The target is the bacterial small ribosomal subunit protein uS17.

Target sequence: MTAEISSKLHHRVIGIVVSHKPQKTAVVKVVNQIVHPKYKKRYTIYSKYSAHDPNNICKEGDKVEIIPSKPFSKTKRFAVVRVIE

Starting binder: SKELIMDVREFARMVAENMPYGSIDMREQGLWYADKFLDDIGVEDDDERYELRRIFMRKFMLLMKEKAAEHHQ

Predicted complex (target, then binder):
């Protein structure tokens, strides 16, 4: 098991493409849920990521997997790995 | 109060643990969750909210920056 591939797999992120307006760039919304143990309140944690999509394999609405990559720009620090069914 | 400060810092940790590093809206989302939490626990005084929001954001941003730094070994 190579260390480079394994370390990238630790940071795999799954989300929904909410914008693909720039060519080769997908904005992906990631959703996680937490429950505060003391106050018993549920919080839905949203975040957005700018991901490189060099072959334009995804479109708005697709569920995708993205991974960290070297920066393509000041904000684009992820790359699209695949579209999830 | 000291108990509220600890509760705020704990919530900042919970949010940071469930938000992958490198998001483009991290600061905006942090502020939103800070305010949401303060609403939920009943903090209405503007001065107290301002102080607790600052405490949340300091802890949240520190944790997110530490995660990003660990990725660049």

All structures and binding outcomes here are computed predictions, not measurements.

The first step swaps Y21Q and G22V into the starting binder and is predicted to impair binding. In this binder loop, Y21 rests against target P68, whereas Q21 meets target F78 and hydrogen bonds to target Y49 through its backbone. V22 adds little, and binder M19 loses target I45 and S47, suggesting that the loop shifts unfavorably.

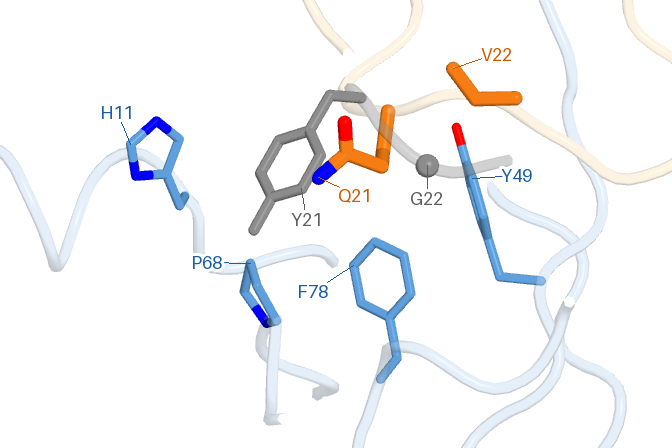
Y21Q and G22V near target Y49, P68 and F78, with old side chains in gray, new ones in orange and target residues in blue. Throughout, dashed lines are the polar contacts of just the one model drawn; the text counts only contacts that most of the models share.

Trying I24E with D25N in the same loop also impairs predicted binding. E24 trades packing against target K48 and T75 for a hydrogen bond to target S50. N25 loses the aspartate's hold on target S47 and K48, including a hydrogen bond to the K48 backbone. Either swap could be responsible.

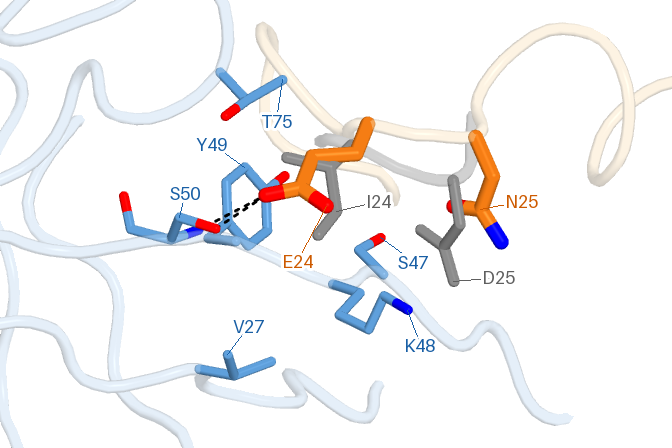
I24E and D25N beside target S47, K48, S50 and T75.

Together, S23F, D25E, Q29I and I41V are predicted to impair binding severely. The original residues, in the loop and helix 2, touch target Y39 and the strand from Y46 to Y49. The variant cannot be placed reliably on the target, so its contacts offer no explanation.

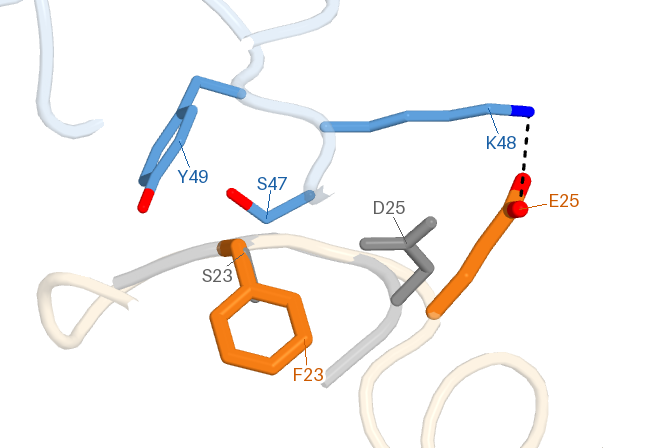
S23F and D25E with target S47, K48 and Y49.

The next step, E3K with Y21H, is expected to impair binding, leaving the starting design as the current lead. In helix 1, E3 forms a salt bridge with target K38, while K3 brings two positive charges together, which probably repel. H21 loses target P68, and binder D25 lets go of target S47 and K48.

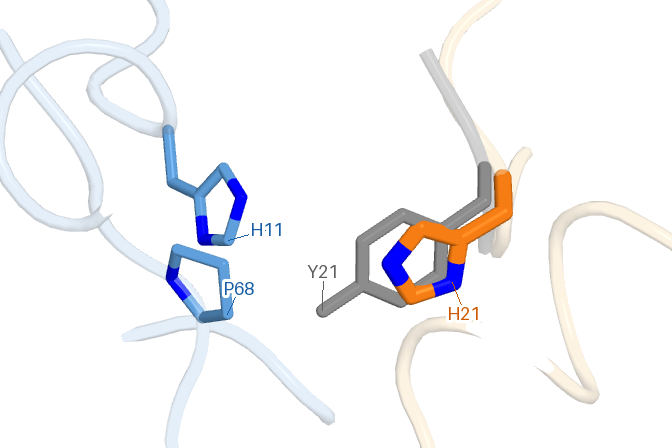
Y21H near target H11 and P68.

On its own, P20M is predicted to improve binding, and it is carried forward. Like proline, this loop methionine touches target V13 and Y49 and makes a backbone hydrogen bond to Y49, but it also reaches target F78. The longer, flexible side chain probably fills this hydrophobic patch better, outweighing the packing lost by binder M19 and Y21.

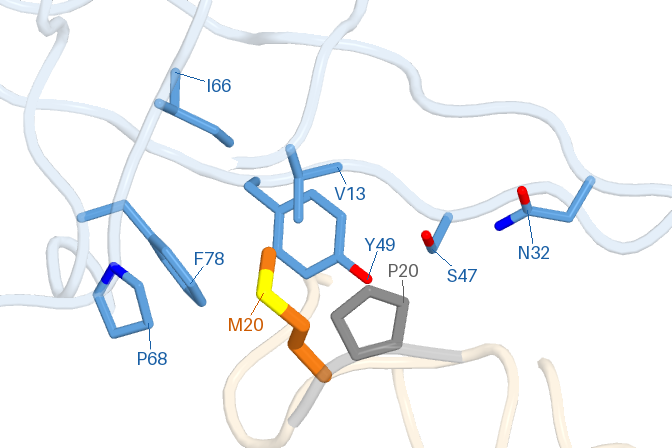
P20M among target V13, Y49 and F78.

Adding S23A and W32R improves predicted binding, and both join the current lead. Loop residue A23 lies against target Y49 as serine does, and position 32 in helix 2 has no stable target contact before or after. Binder M19 regains target S47 while binder Q29 loses a hydrogen bond, so the contacts leave the gain largely unexplained.

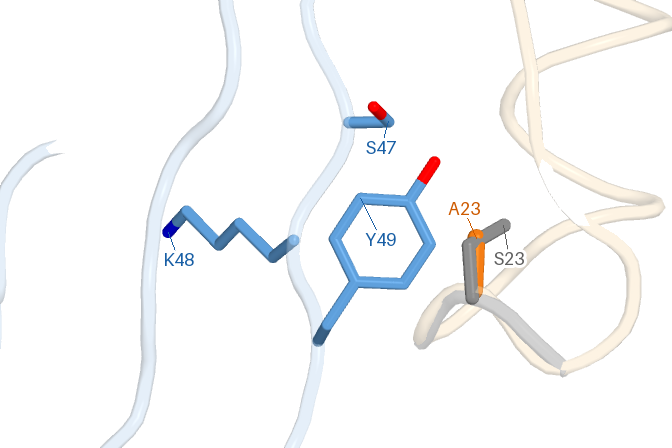
S23A beside target S47, K48 and Y49.

With D7E and M19A, predicted binding is greatly impaired. In helix 1, E7 keeps the salt bridge to target K38 but loses aspartate's packing there and its hydrogen bond to target Y39. In the loop, A19 only grazes target S47, where methionine makes firm contact. One side chain may be too long and the other too short.

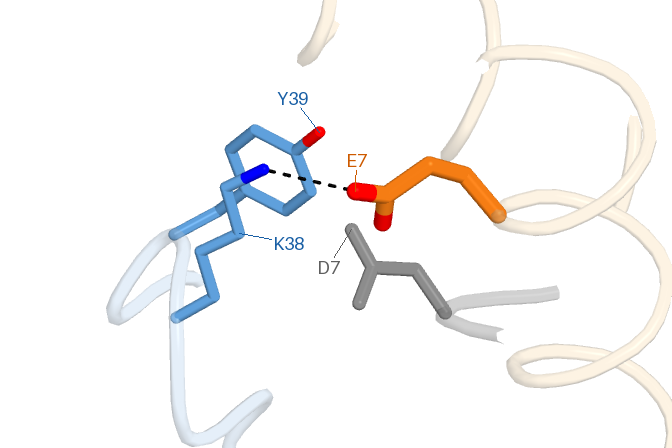
D7E next to target K38 and Y39.

Swapping in D45S and H71F leaves predicted binding about the same, and neither is kept. Loop position 45 makes no lasting target contact either way. In helix 3, F71 settles against target H11 and P68, whereas histidine only brushes H11. Extra contact does not guarantee a predicted gain.

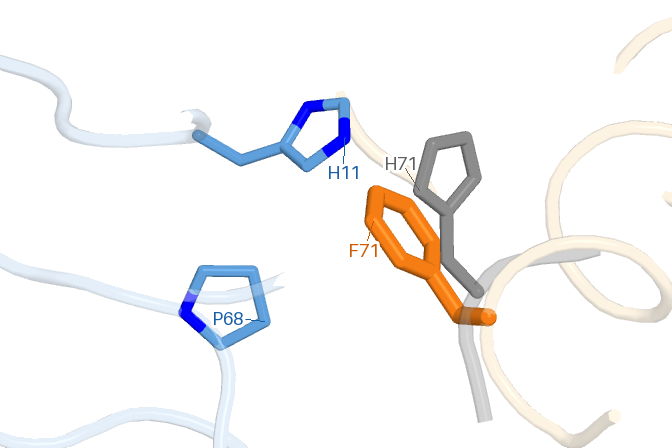
H71F with target H11 and P68.

The pair E10S and I24N is predicted to impair binding. Position 10 in helix 1 has only a faint contact with target H36 to lose. N24 keeps the backbone pairing with target K48 and hydrogen bonds to target S50, but gives up isoleucine's packing against target Y49 and S50. Binder M19 also loses target S47, so the new bond may not repay the lost packing.

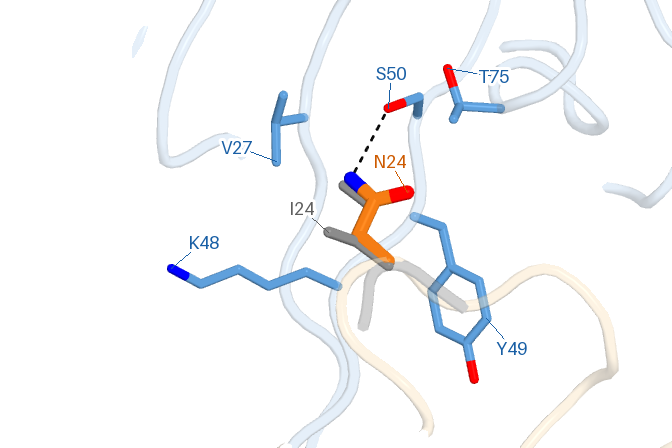
I24N near target K48, Y49 and S50.

G22Y and H71T come next and sharply impair predicted binding. Y22 gains packing and a hydrogen bond with target R77, while T71 loses a light touch on target H11. Binder N18 and I24 lose packing against target N32 and Y49, respectively. Glycine allows backbone shapes that other residues resist, so the loop may need it at 22, although no step isolates this.

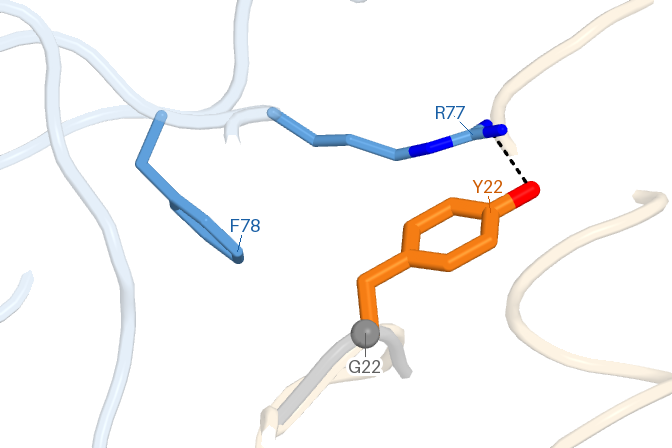
G22Y beside target R77 and F78.

Binding is expected to be impaired by A23F with Q73E. F23 adds target S47 to alanine's contact with target Y49, but binder N18 loses target I34 and binder M19 loses target S47, as though the ring crowds its neighbors. At the binder's tail, E73 gives up only a glancing contact with target K70.

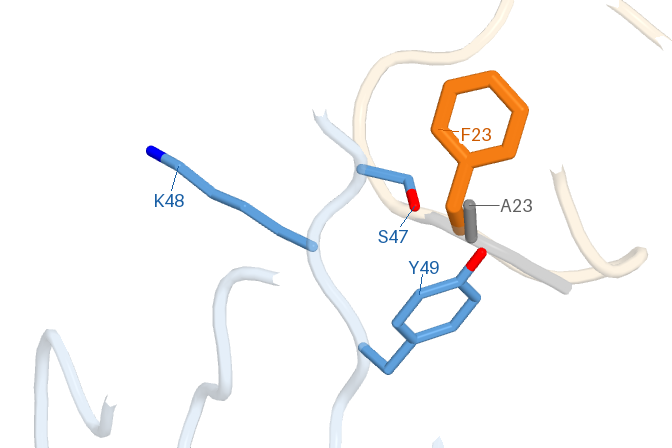
A23F with target S47, K48 and Y49.

A step combining I24E, Y33L, D35N and A68E is predicted to improve binding and becomes the current lead. E24 keeps the backbone pairing with target K48 and exchanges isoleucine's packing for hydrogen bonds to the side chain and backbone of target S50. In helix 2, L33 loses tyrosine's hydrogen bond to the target Y46 backbone but touches target Y43 as well as I45, while position 35 stays out of contact. In helix 3, E68 forms a salt bridge with target R77, where alanine has no partner.

I24E also appears in the unfavorable pair with D25N. Here binder D25 remains and regains its bond to the target K48 backbone, so the accompanying swaps may account for the difference.

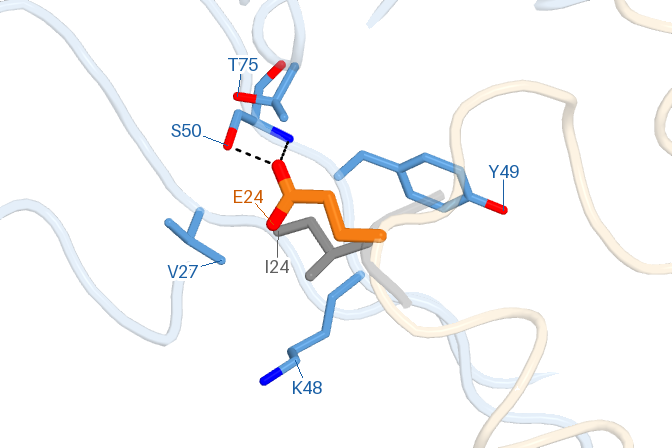
I24E among target K48, Y49, S50 and T75.

Introducing D25R and L33R impairs predicted binding drastically. D25 holds target S47 and K48, and L33 covers the hydrophobic target residues Y43 and I45. No dependable arrangement emerges for the variant, but a long, positive side chain plausibly suits neither a neighboring lysine nor a greasy surface.

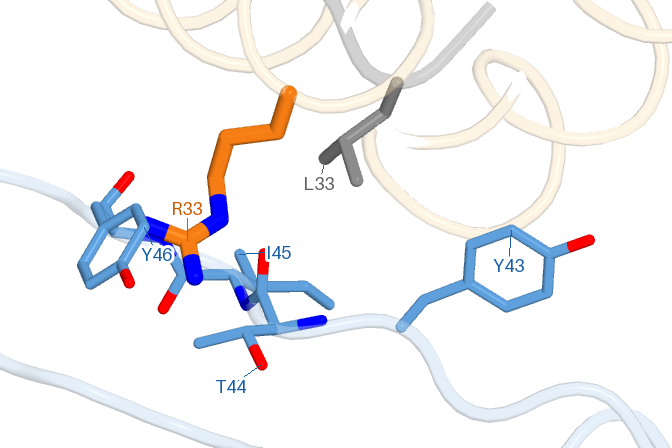
L33R, laid onto the earlier design's pose, near target Y43, T44, I45 and Y46.

Y21F with H71F is predicted to improve binding, and both enter the current lead. F21 keeps tyrosine's contact with target P68 without the hydroxyl. Where H71 only skims target P68, F71 nestles against target K8, H11 and P68. The two rings may form a shared hydrophobic cluster. Since H71F makes little difference alongside D45S, the gain may depend on F21 or on the swaps kept since then.

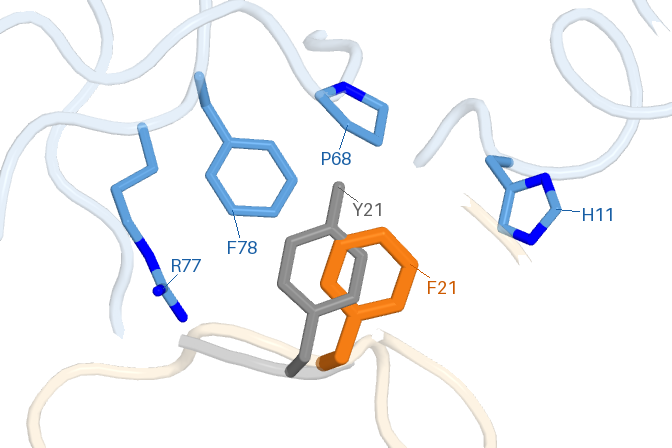
Y21F near target H11, P68, R77 and F78.

A large impairment of binding is predicted for E10I, F11W, E24N and F71L. In helix 1, I10 has no stable contact, while W11 extends from target Y43 to I34 and H36. N24 loses target T75 and the bond to the target S50 backbone. L71 loses all the phenylalanine's contacts, and binder F21 leaves target P68. These losses seem to outweigh the tryptophan's wider reach.

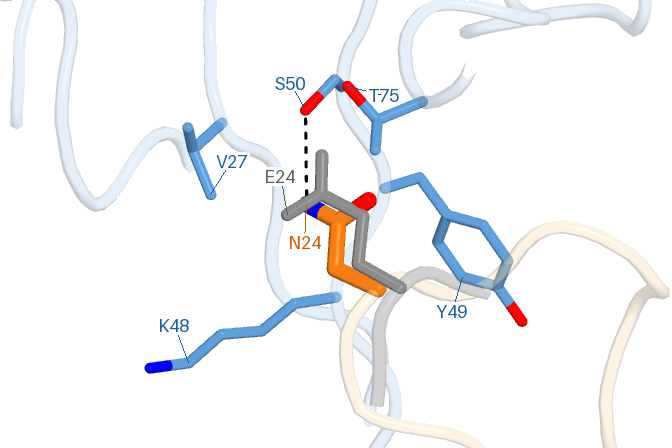
E24N beside target K48, S50 and T75.

Combining E3G, N18L, A23D and E24Y strongly impairs predicted binding, so the current lead stands. The swaps remove the charge that pairs with target K38, alter the helix 1 residue that meets target N32 and I34, put a charge beside target Y49, and replace the partner of target S50. The modelled complex is too uncertain to show which matters most.

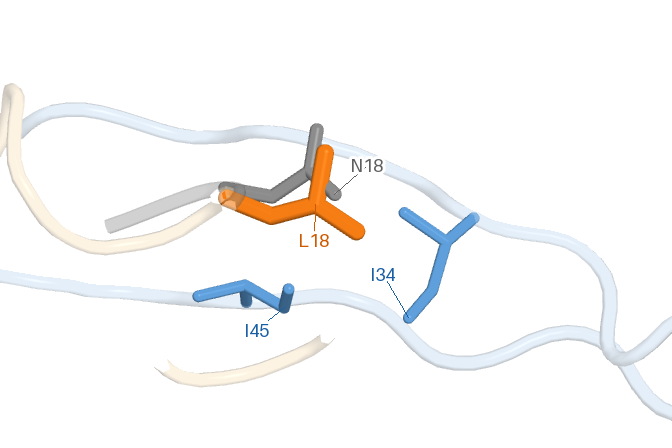
N18L, laid onto the earlier design's pose, with target I34 and I45.

The best design carries P20M, Y21F, S23A, I24E, W32R, Y33L, D35N, A68E and H71F. It is predicted to bind far better than the start, with a confidently modelled interface.

Final binder: SKELIMDVREFARMVAENMMFGAEDMREQGLRLANKFLDDIGVEDDDERYELRRIFMRKFMLLMKEKEAEFHQ

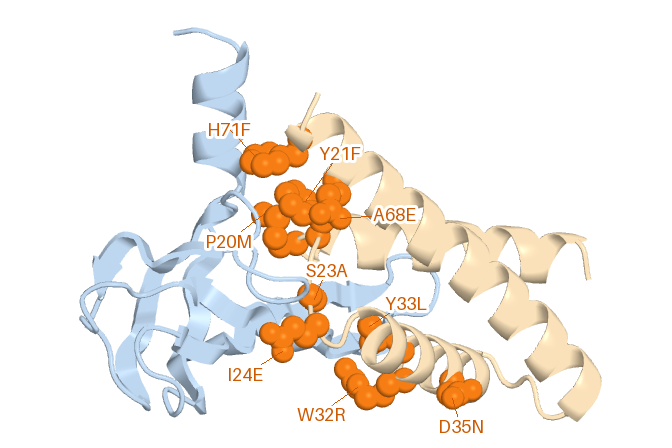
The final complex, with the target in pale blue, the binder in pale orange and side chains that differ from the start as orange spheres.

Against this target, the predictions favor a binder loop that follows the target strand from S47 to S50. That means a long hydrophobic residue at 20 for target V13, Y49 and F78, methionine at 19, glycine at 22, a small residue at 23, and hydrogen-bonding acids at 24 and 25. Around it, they favor phenylalanines at 21 and 71 against target P68, acids at 3 and 7 for target K38 and at 68 for target R77, and nonpolar side chains at 11, 14, 33 and 37 along target I34 to I45. They disfavor bulk at 22 or 23, positive charge at 3, 25 or 33, and trimming 19 or 71. Only P20M is tested alone, so the other preferences are inferred from grouped swaps and modelled contacts.